Target, a phycobilisome protein from Cyanobacteriota: MLQDARTIRYYQRITDTLVDYWHKGYRSDELRLYLEGYITSLRHSGAIESYLINQLEQESLRFLYDTSNFVVAQPEVETDYY

Starting nanobody (VHH), numbered sequentially along the chain: QVQLQESGGGLVQPGGSLRLSCAASGFTFSLAWMSWVRQAPGKGLEVVSDINQKGDIIYYADSVRGRFTISRDNAKNTLYLQMNSLKPEDTAVYYCAKLRYEVDDFEILYRGPGTQVTVSS

Here is the predicted structure of the unmutated complex.
Amino acid sequence: MLQDARTIRYYQRITDTLVDYWHKGYRSDELRLYLEGYITSLRHSGAIESYLINQLEQESLRFLYDTSNFVVAQPEVETDYY
Amino acid sequence: QVQLQESGGGLVQPGGSLRLSCAASGFTFSLAWMSWVRQAPGKGLEVVSDINQKGDIIYYADSVRGRFTISRDNAKNTLYLQMNSLKPEDTAVYYCAKLRYEVDDFEILYRGPGTQVTVSS
């Protein structure tokens, strides 16, 4: 869970970009490559401590692999069939 | 057209509580980070709190941490700010906003007209 203010700002920028790219037609492979590049750049620069970069990466990957972050949730519809 | 409309401001004594609401329309609220921003008399804008689309990642300014709680209801397209233990320093116009963060600053993409909160004996 992100608690550091600078790390939260990086996360907000990353997730905004992921959503923008998704709406432009990019999908998992391209989005993952963007994220990997961003994280690598942060590690290289030393902008924040390594444990914070690790937390940022974990939360950004959770965001990327949850499709509900990229599509509008539909009104609840009964889809529960046995 | 994006519309944000704040409500719930008012006059309250120090130590009191208020709950702000913001009705949103004209954009995909459930996919957006949302923010509360305030402007005290004669001061610049301060980001009070940010909340991600699911409500599981939250930022608070140090000045409000532990006293204010941001929340959202995506089914109702509504953003909330519960303000407890209010102080005279919290006196400001409070704006519901969608921000974009830059490297060294932020940009307000959308905001409402604001709601006045006054904390005074």

All structures and outcomes described here were computed from models of the binding interface, not measured.

## Mutant 1: Q53->D

Q53->D, in CDR2, underperformed in silico against the starting design, the first baseline. The glutamine had rested against target F63, whereas the aspartate mutant could not be placed reliably on the target. A negative charge may be poorly suited to a spot beside this aromatic ring.

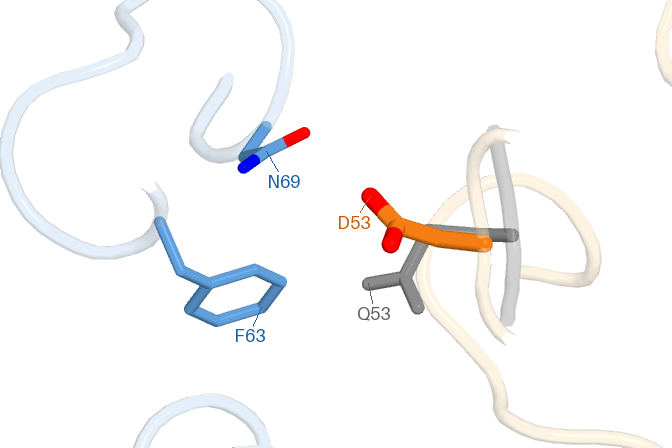
Q53->D near target F63 and N69, with the old side chain in gray, the new one in orange and target residues in blue. The close-ups each come from a single predicted structure, whose polar contacts are dashed; the discussion ignores those that don't recur across predictions.

## Mutant 2: A32->K

A32->K, in CDR1, was predicted to stabilize the complex. Alanine had made no consistent contact, but lysine lay against target D16 and V19 and formed a salt bridge with D20. Its length and positive charge appeared to suit this acidic stretch of helix. Nearby, binder T28 reached target H23, and binder W33 added packing and a backbone hydrogen bond to target D16, although binder K54 lost its hydrogen bond to target S68. This mutant became the baseline.

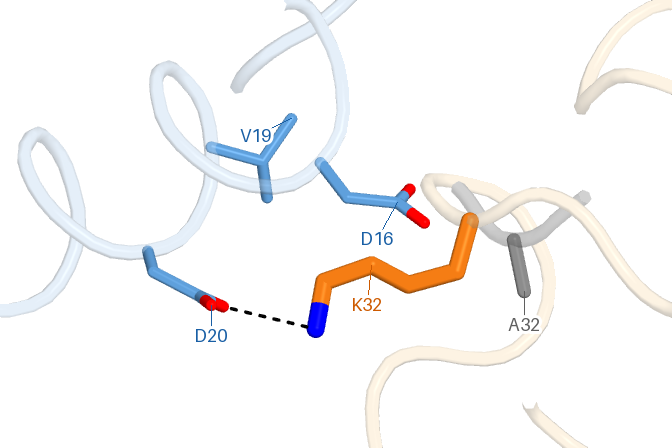
A32->K with target D16, V19 and D20.

## Mutant 3: Y101->S

The CDR3 mutation Y101->S was predicted to be deleterious. Like tyrosine, serine contacted target R9 and Q12, but a hydrogen bond to Q12 replaced the backbone hydrogen bond to R13. Binder V103 gained contact with target R6 and Y10, while binder K32 lost target D16. The aromatic ring probably covered the target's long side chains better than serine could.

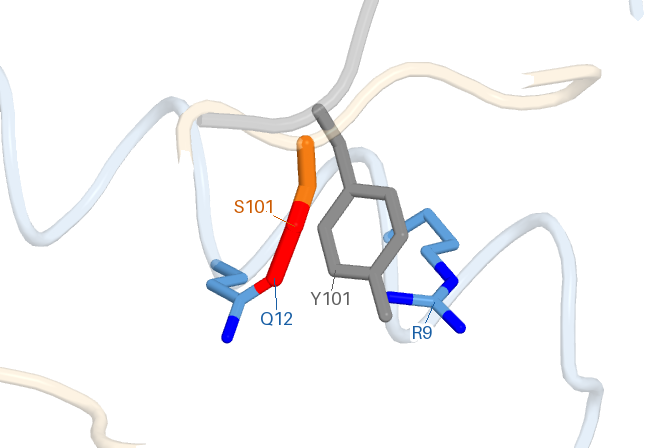
Y101->S beside target R9 and Q12.

## Mutant 4: K32->Q/Q53->H

Together, K32->Q/Q53->H were predicted to be neutral, and the baseline stayed. Glutamine at 32 lost the salt bridge to target D20 and only grazed D16 and V19, and neighboring CDR1 residues also shed contacts. Histidine at 53 stayed against target F63 and added packing and a hydrogen bond to N69. A CDR2 gain may have offset a CDR1 loss, but neither mutation was tried alone.

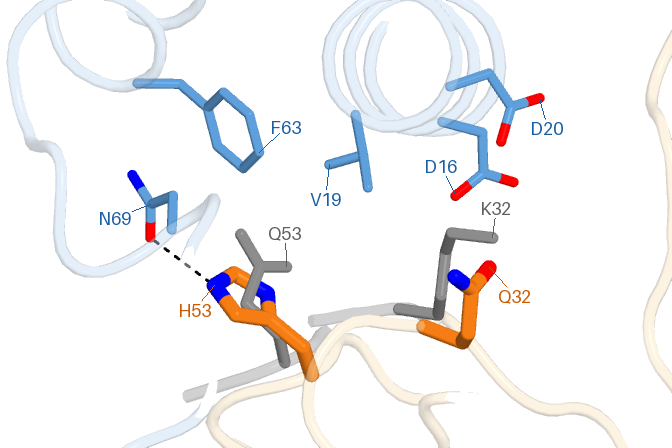
K32->Q/Q53->H with target D16, V19, D20, F63 and N69.

## Mutant 5: E102->T

E102->T, in CDR3, was predicted to destabilize the complex. Glutamate had formed a salt bridge with target R13, to which threonine offered only a backbone hydrogen bond. Binder T28 and K32 also lost their contacts with target H23 and D16, respectively. Removing the negative charge next to the arginine was a likely cause.

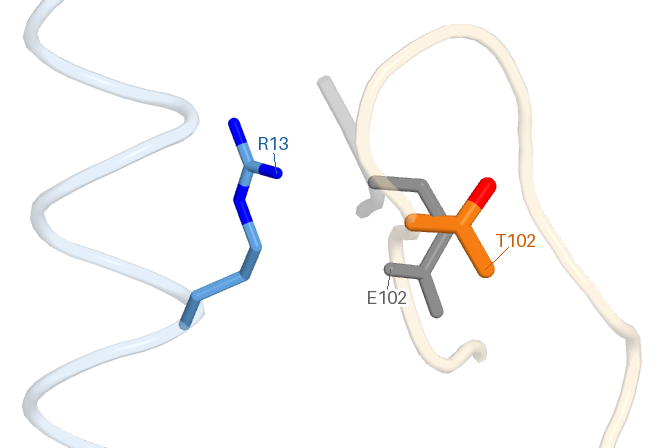
E102->T next to target R13.

## Mutant 6: L31->S/W33->H

The CDR1 double mutant L31->S/W33->H underperformed the baseline in silico. Leucine had sat on a hydrophobic patch of target V19, F70, V71 and V72, while serine merely brushed V19 and N69. Tryptophan had spanned target I8, Y11, Q12 and D16 and hydrogen-bonded to T15; histidine managed only packing on Q12 and a hydrogen bond to D16.

The binder shifted, gaining contacts through CDR2 and losing others through CDR1. Reduced hydrophobic coverage plausibly explained the result, though the two mutations' shares could not be separated.

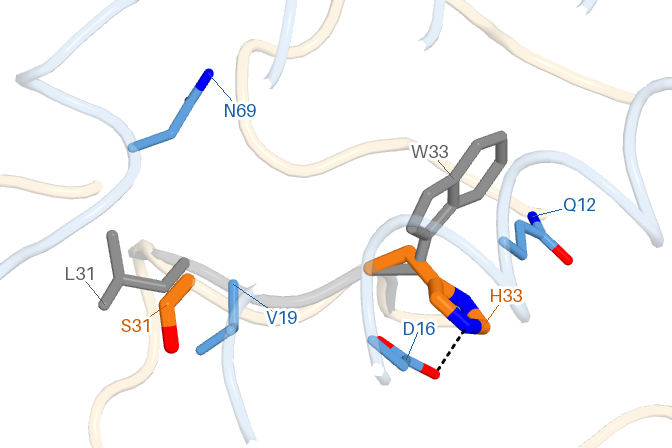
L31->S/W33->H with target Q12, D16, V19 and N69, the old binder superimposed on the new pose.

## Mutant 7: I57->V/L99->I

I57->V/L99->I was predicted to be beneficial, and both mutations were carried forward. In CDR2, valine touched target I8 as well as Y11, which isoleucine had already reached. In CDR3, position 99 remained at the margin, skimming target Q12 and no longer D16. Binder K54 gained hydrogen bonds to target S68 and N69, while CDR1 lost some packing on target D16, V19 and H23. CDR2 may have settled more favorably, but neither mutation could be credited individually.

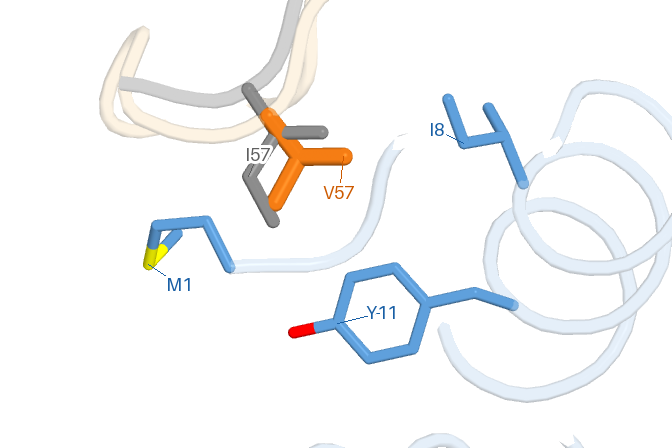
I57->V with target M1, I8 and Y11.

## Mutant 8: W33->Y/I99->V

W33->Y/I99->V was predicted to destabilize the complex severely. Tyrosine kept contact with target Y11 and Q12 but lost I8, D16 and the hydrogen bond to T15. Binder K54 also lost its hydrogen bond to target N69. Valine at 99 grazed target Q12 just as isoleucine had, so the contacts suggested, without proving, that the missing indole ring mattered more.

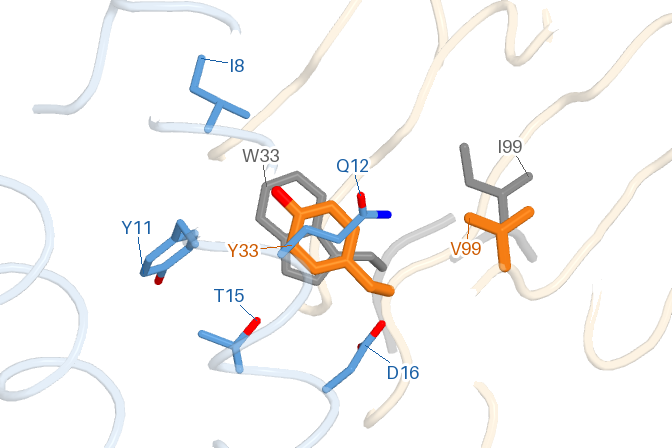
W33->Y/I99->V with target I8, Y11, Q12, T15 and D16.

## Mutant 9: D50->N/K54->F

In CDR2, D50->N/K54->F underperformed by a wide margin in silico. In the baseline, binder D50 lightly touched target Q12, while binder K54 made a salt bridge with target D66 and hydrogen bonds to S68 and N69. The mutant gave no dependable binding geometry. Phenylalanine cannot supply those polar side-chain interactions, a plausible cause, although the loss of aspartate may have contributed.

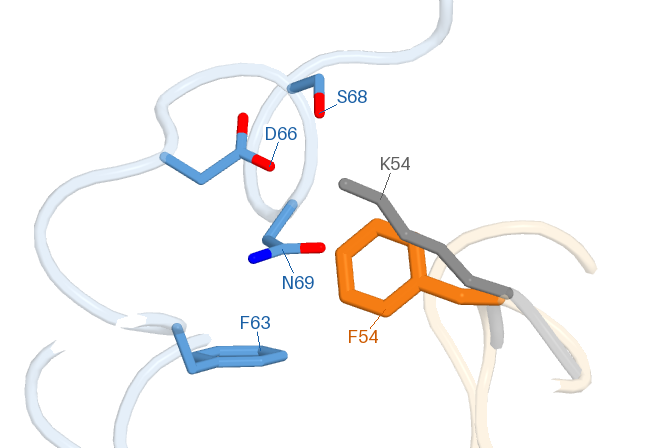
K54->F with target F63, D66, S68 and N69, the mutant superimposed on the earlier design's pose.

## Mutant 10: W33->A

W33->A was predicted to be strongly deleterious. Alanine retained only target Q12, giving up I8, Y11, D16 and the hydrogen bond to T15. Binder L31 gained contact with target N69, and binder K54 lost its hydrogen bond to that residue. This single mutation isolated the tryptophan's importance, which probably came from a broad ring that both covers the helix and donates a hydrogen bond.

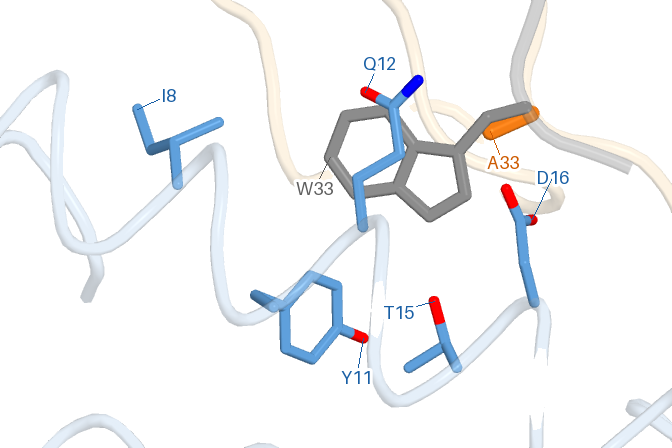
W33->A facing target I8, Y11, Q12, T15 and D16.

## Mutant 11: L31->V/V57->W

With L31->V/V57->W, the complex was predicted to be greatly destabilized. Binder L31 had contacted target F70 and V72, and binder V57 had contacted target I8 and Y11. The mutant's placement was too uncertain for new contacts to be read. Valine may have been too short at 31, tryptophan too bulky at 57, or both.

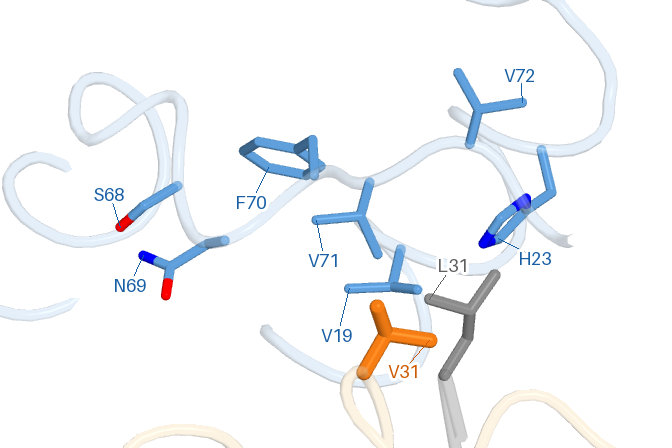
L31->V with target V19, H23 and S68 through V72.

## Mutant 12: V103->G

V103->G, in CDR3, outperformed the baseline in silico and replaced it. Neither residue made much direct contact: valine brushed target R9, and glycine R9 and Y10. However, binder D104 gained a salt bridge with target R9 and binder K32 gained packing on target V19, while binder V57 lost target Y11. Glycine's flexibility or small size may have let the loop bring its aspartate to the arginine.

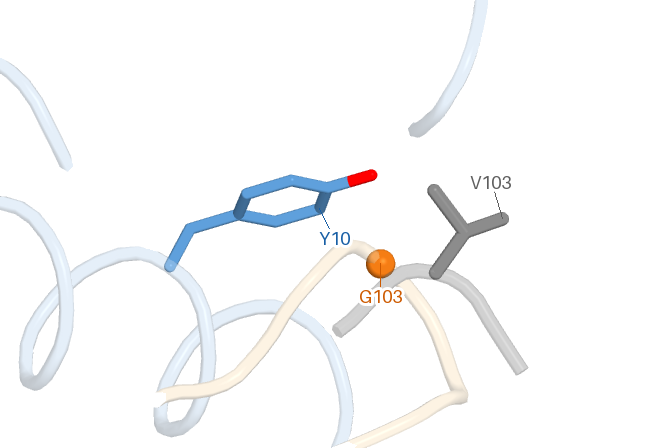
V103->G near target Y10.

## Mutant 13: G103->L

At the same position, G103->L was predicted to be deleterious. Leucine settled against target Y10, which glycine had only skimmed, but the salt bridge between binder D104 and target R9 disappeared. As with valine, a bulky side chain here seemed to hinder a more valuable interaction next door.

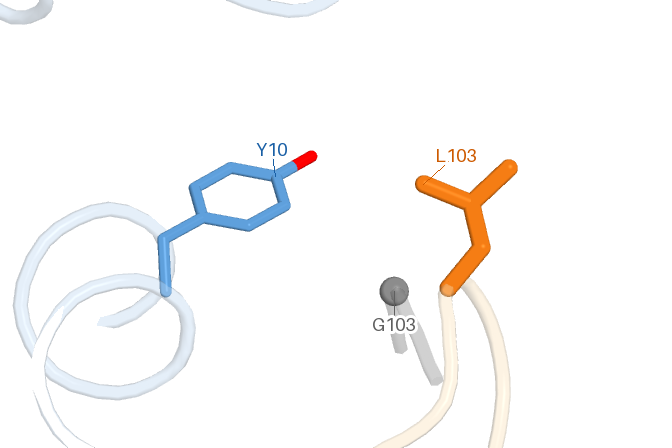
G103->L near target Y10.

## Mutant 14: I108->V

I108->V performed on a par with the baseline in silico and was not kept. Neither side chain at this CDR3 position made lasting contact with the target, consistent with the lack of effect.

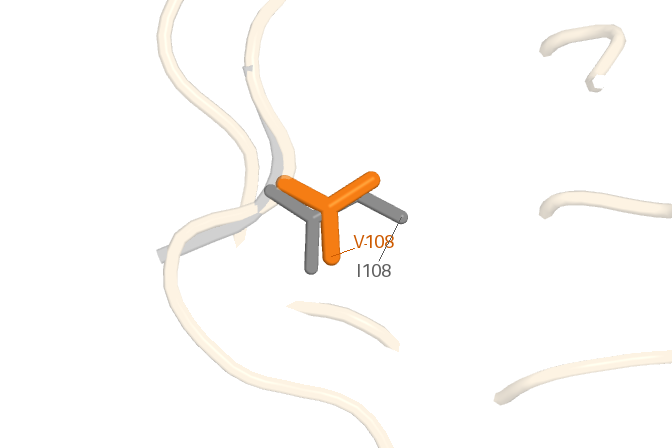
I108->V, with no target residue close enough to draw.

## Mutant 15: E102->D

E102->D was predicted to be neutral, so glutamate stayed. The shorter aspartate only just reached target R13 and did not keep the salt bridge. Since uncharged threonine had fared worse, negative charge near the arginine may have mattered more than an exact pairing.

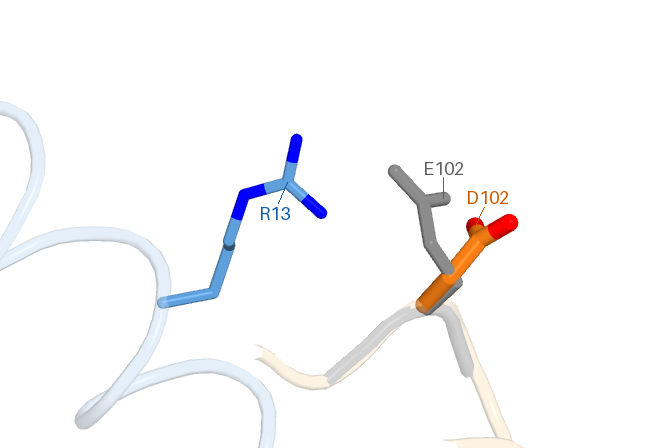
E102->D next to target R13.

## Mutant 16: L31->N/Y101->Q

L31->N/Y101->Q heavily underperformed in silico. Asparagine kept target V19 and hydrogen-bonded to H23 and the V71 backbone, but lost leucine's packing on F70, V71 and V72. Glutamine stayed against target R9 and hydrogen-bonded to R9 and Q12, but lost tyrosine's packing on Q12 and backbone bond to R13. Binder Y59 gained a hydrogen bond to target R9, and binder K32 lost target V19. The added hydrogen bonds apparently could not replace the lost nonpolar contact, though neither mutation was isolated.

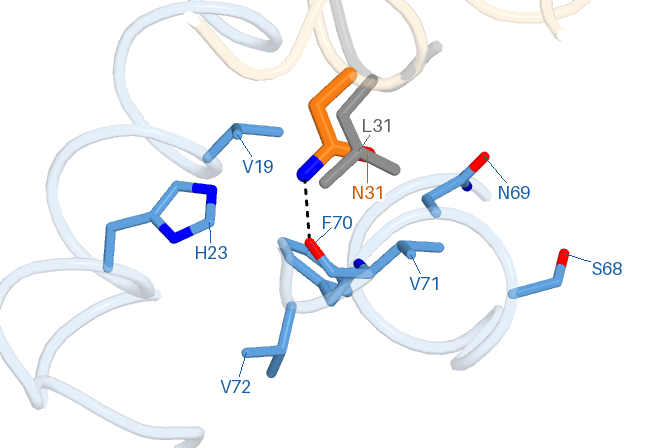
L31->N with target V19, H23 and S68 through V72.

## Final design

The best design was mutant 12, carrying A32->K/I57->V/L99->I/V103->G. It far outperformed the starting design in silico, and its interface was predicted with confidence.

Final sequence: QVQLQESGGGLVQPGGSLRLSCAASGFTFSLKWMSWVRQAPGKGLEVVSDINQKGDVIYYADSVRGRFTISRDNAKNTLYLQMNSLKPEDTAVYYCAKIRYEGDDFEILYRGPGTQVTVSS

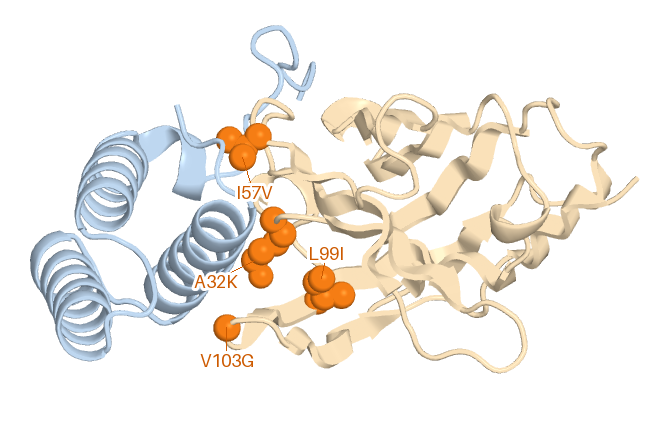
The whole final complex, with the target in pale blue, the binder in pale orange and side chains that differ from the start as orange spheres.

## What this target wants from a binder

The predictions favored a hydrophobic and aromatic core. Tryptophan at binder position 33 had the strongest support, covering the target helix from I8 to D16. Tyrosine at 101 lay over target R9 and Q12, and a compact aliphatic residue suited 57, beside target I8. Leucine at 31 covered target V19 and F70 through V72, although 31 and 57 were only varied in double mutants.

Around this core, the predictions favored complementary charges: lysines at binder 32 and 54 for target D20 and D66, an acidic residue at 102 for target R13, and aspartate at 104 for target R6 and R9, apparently helped by glycine at 103. They argued against smaller residues at 33, serine at 101, aspartate at 53, threonine at 102 and bulk at 103. With less certainty about individual causes, they also disfavored short or polar residues at 31 and aromatics at 54 or 57.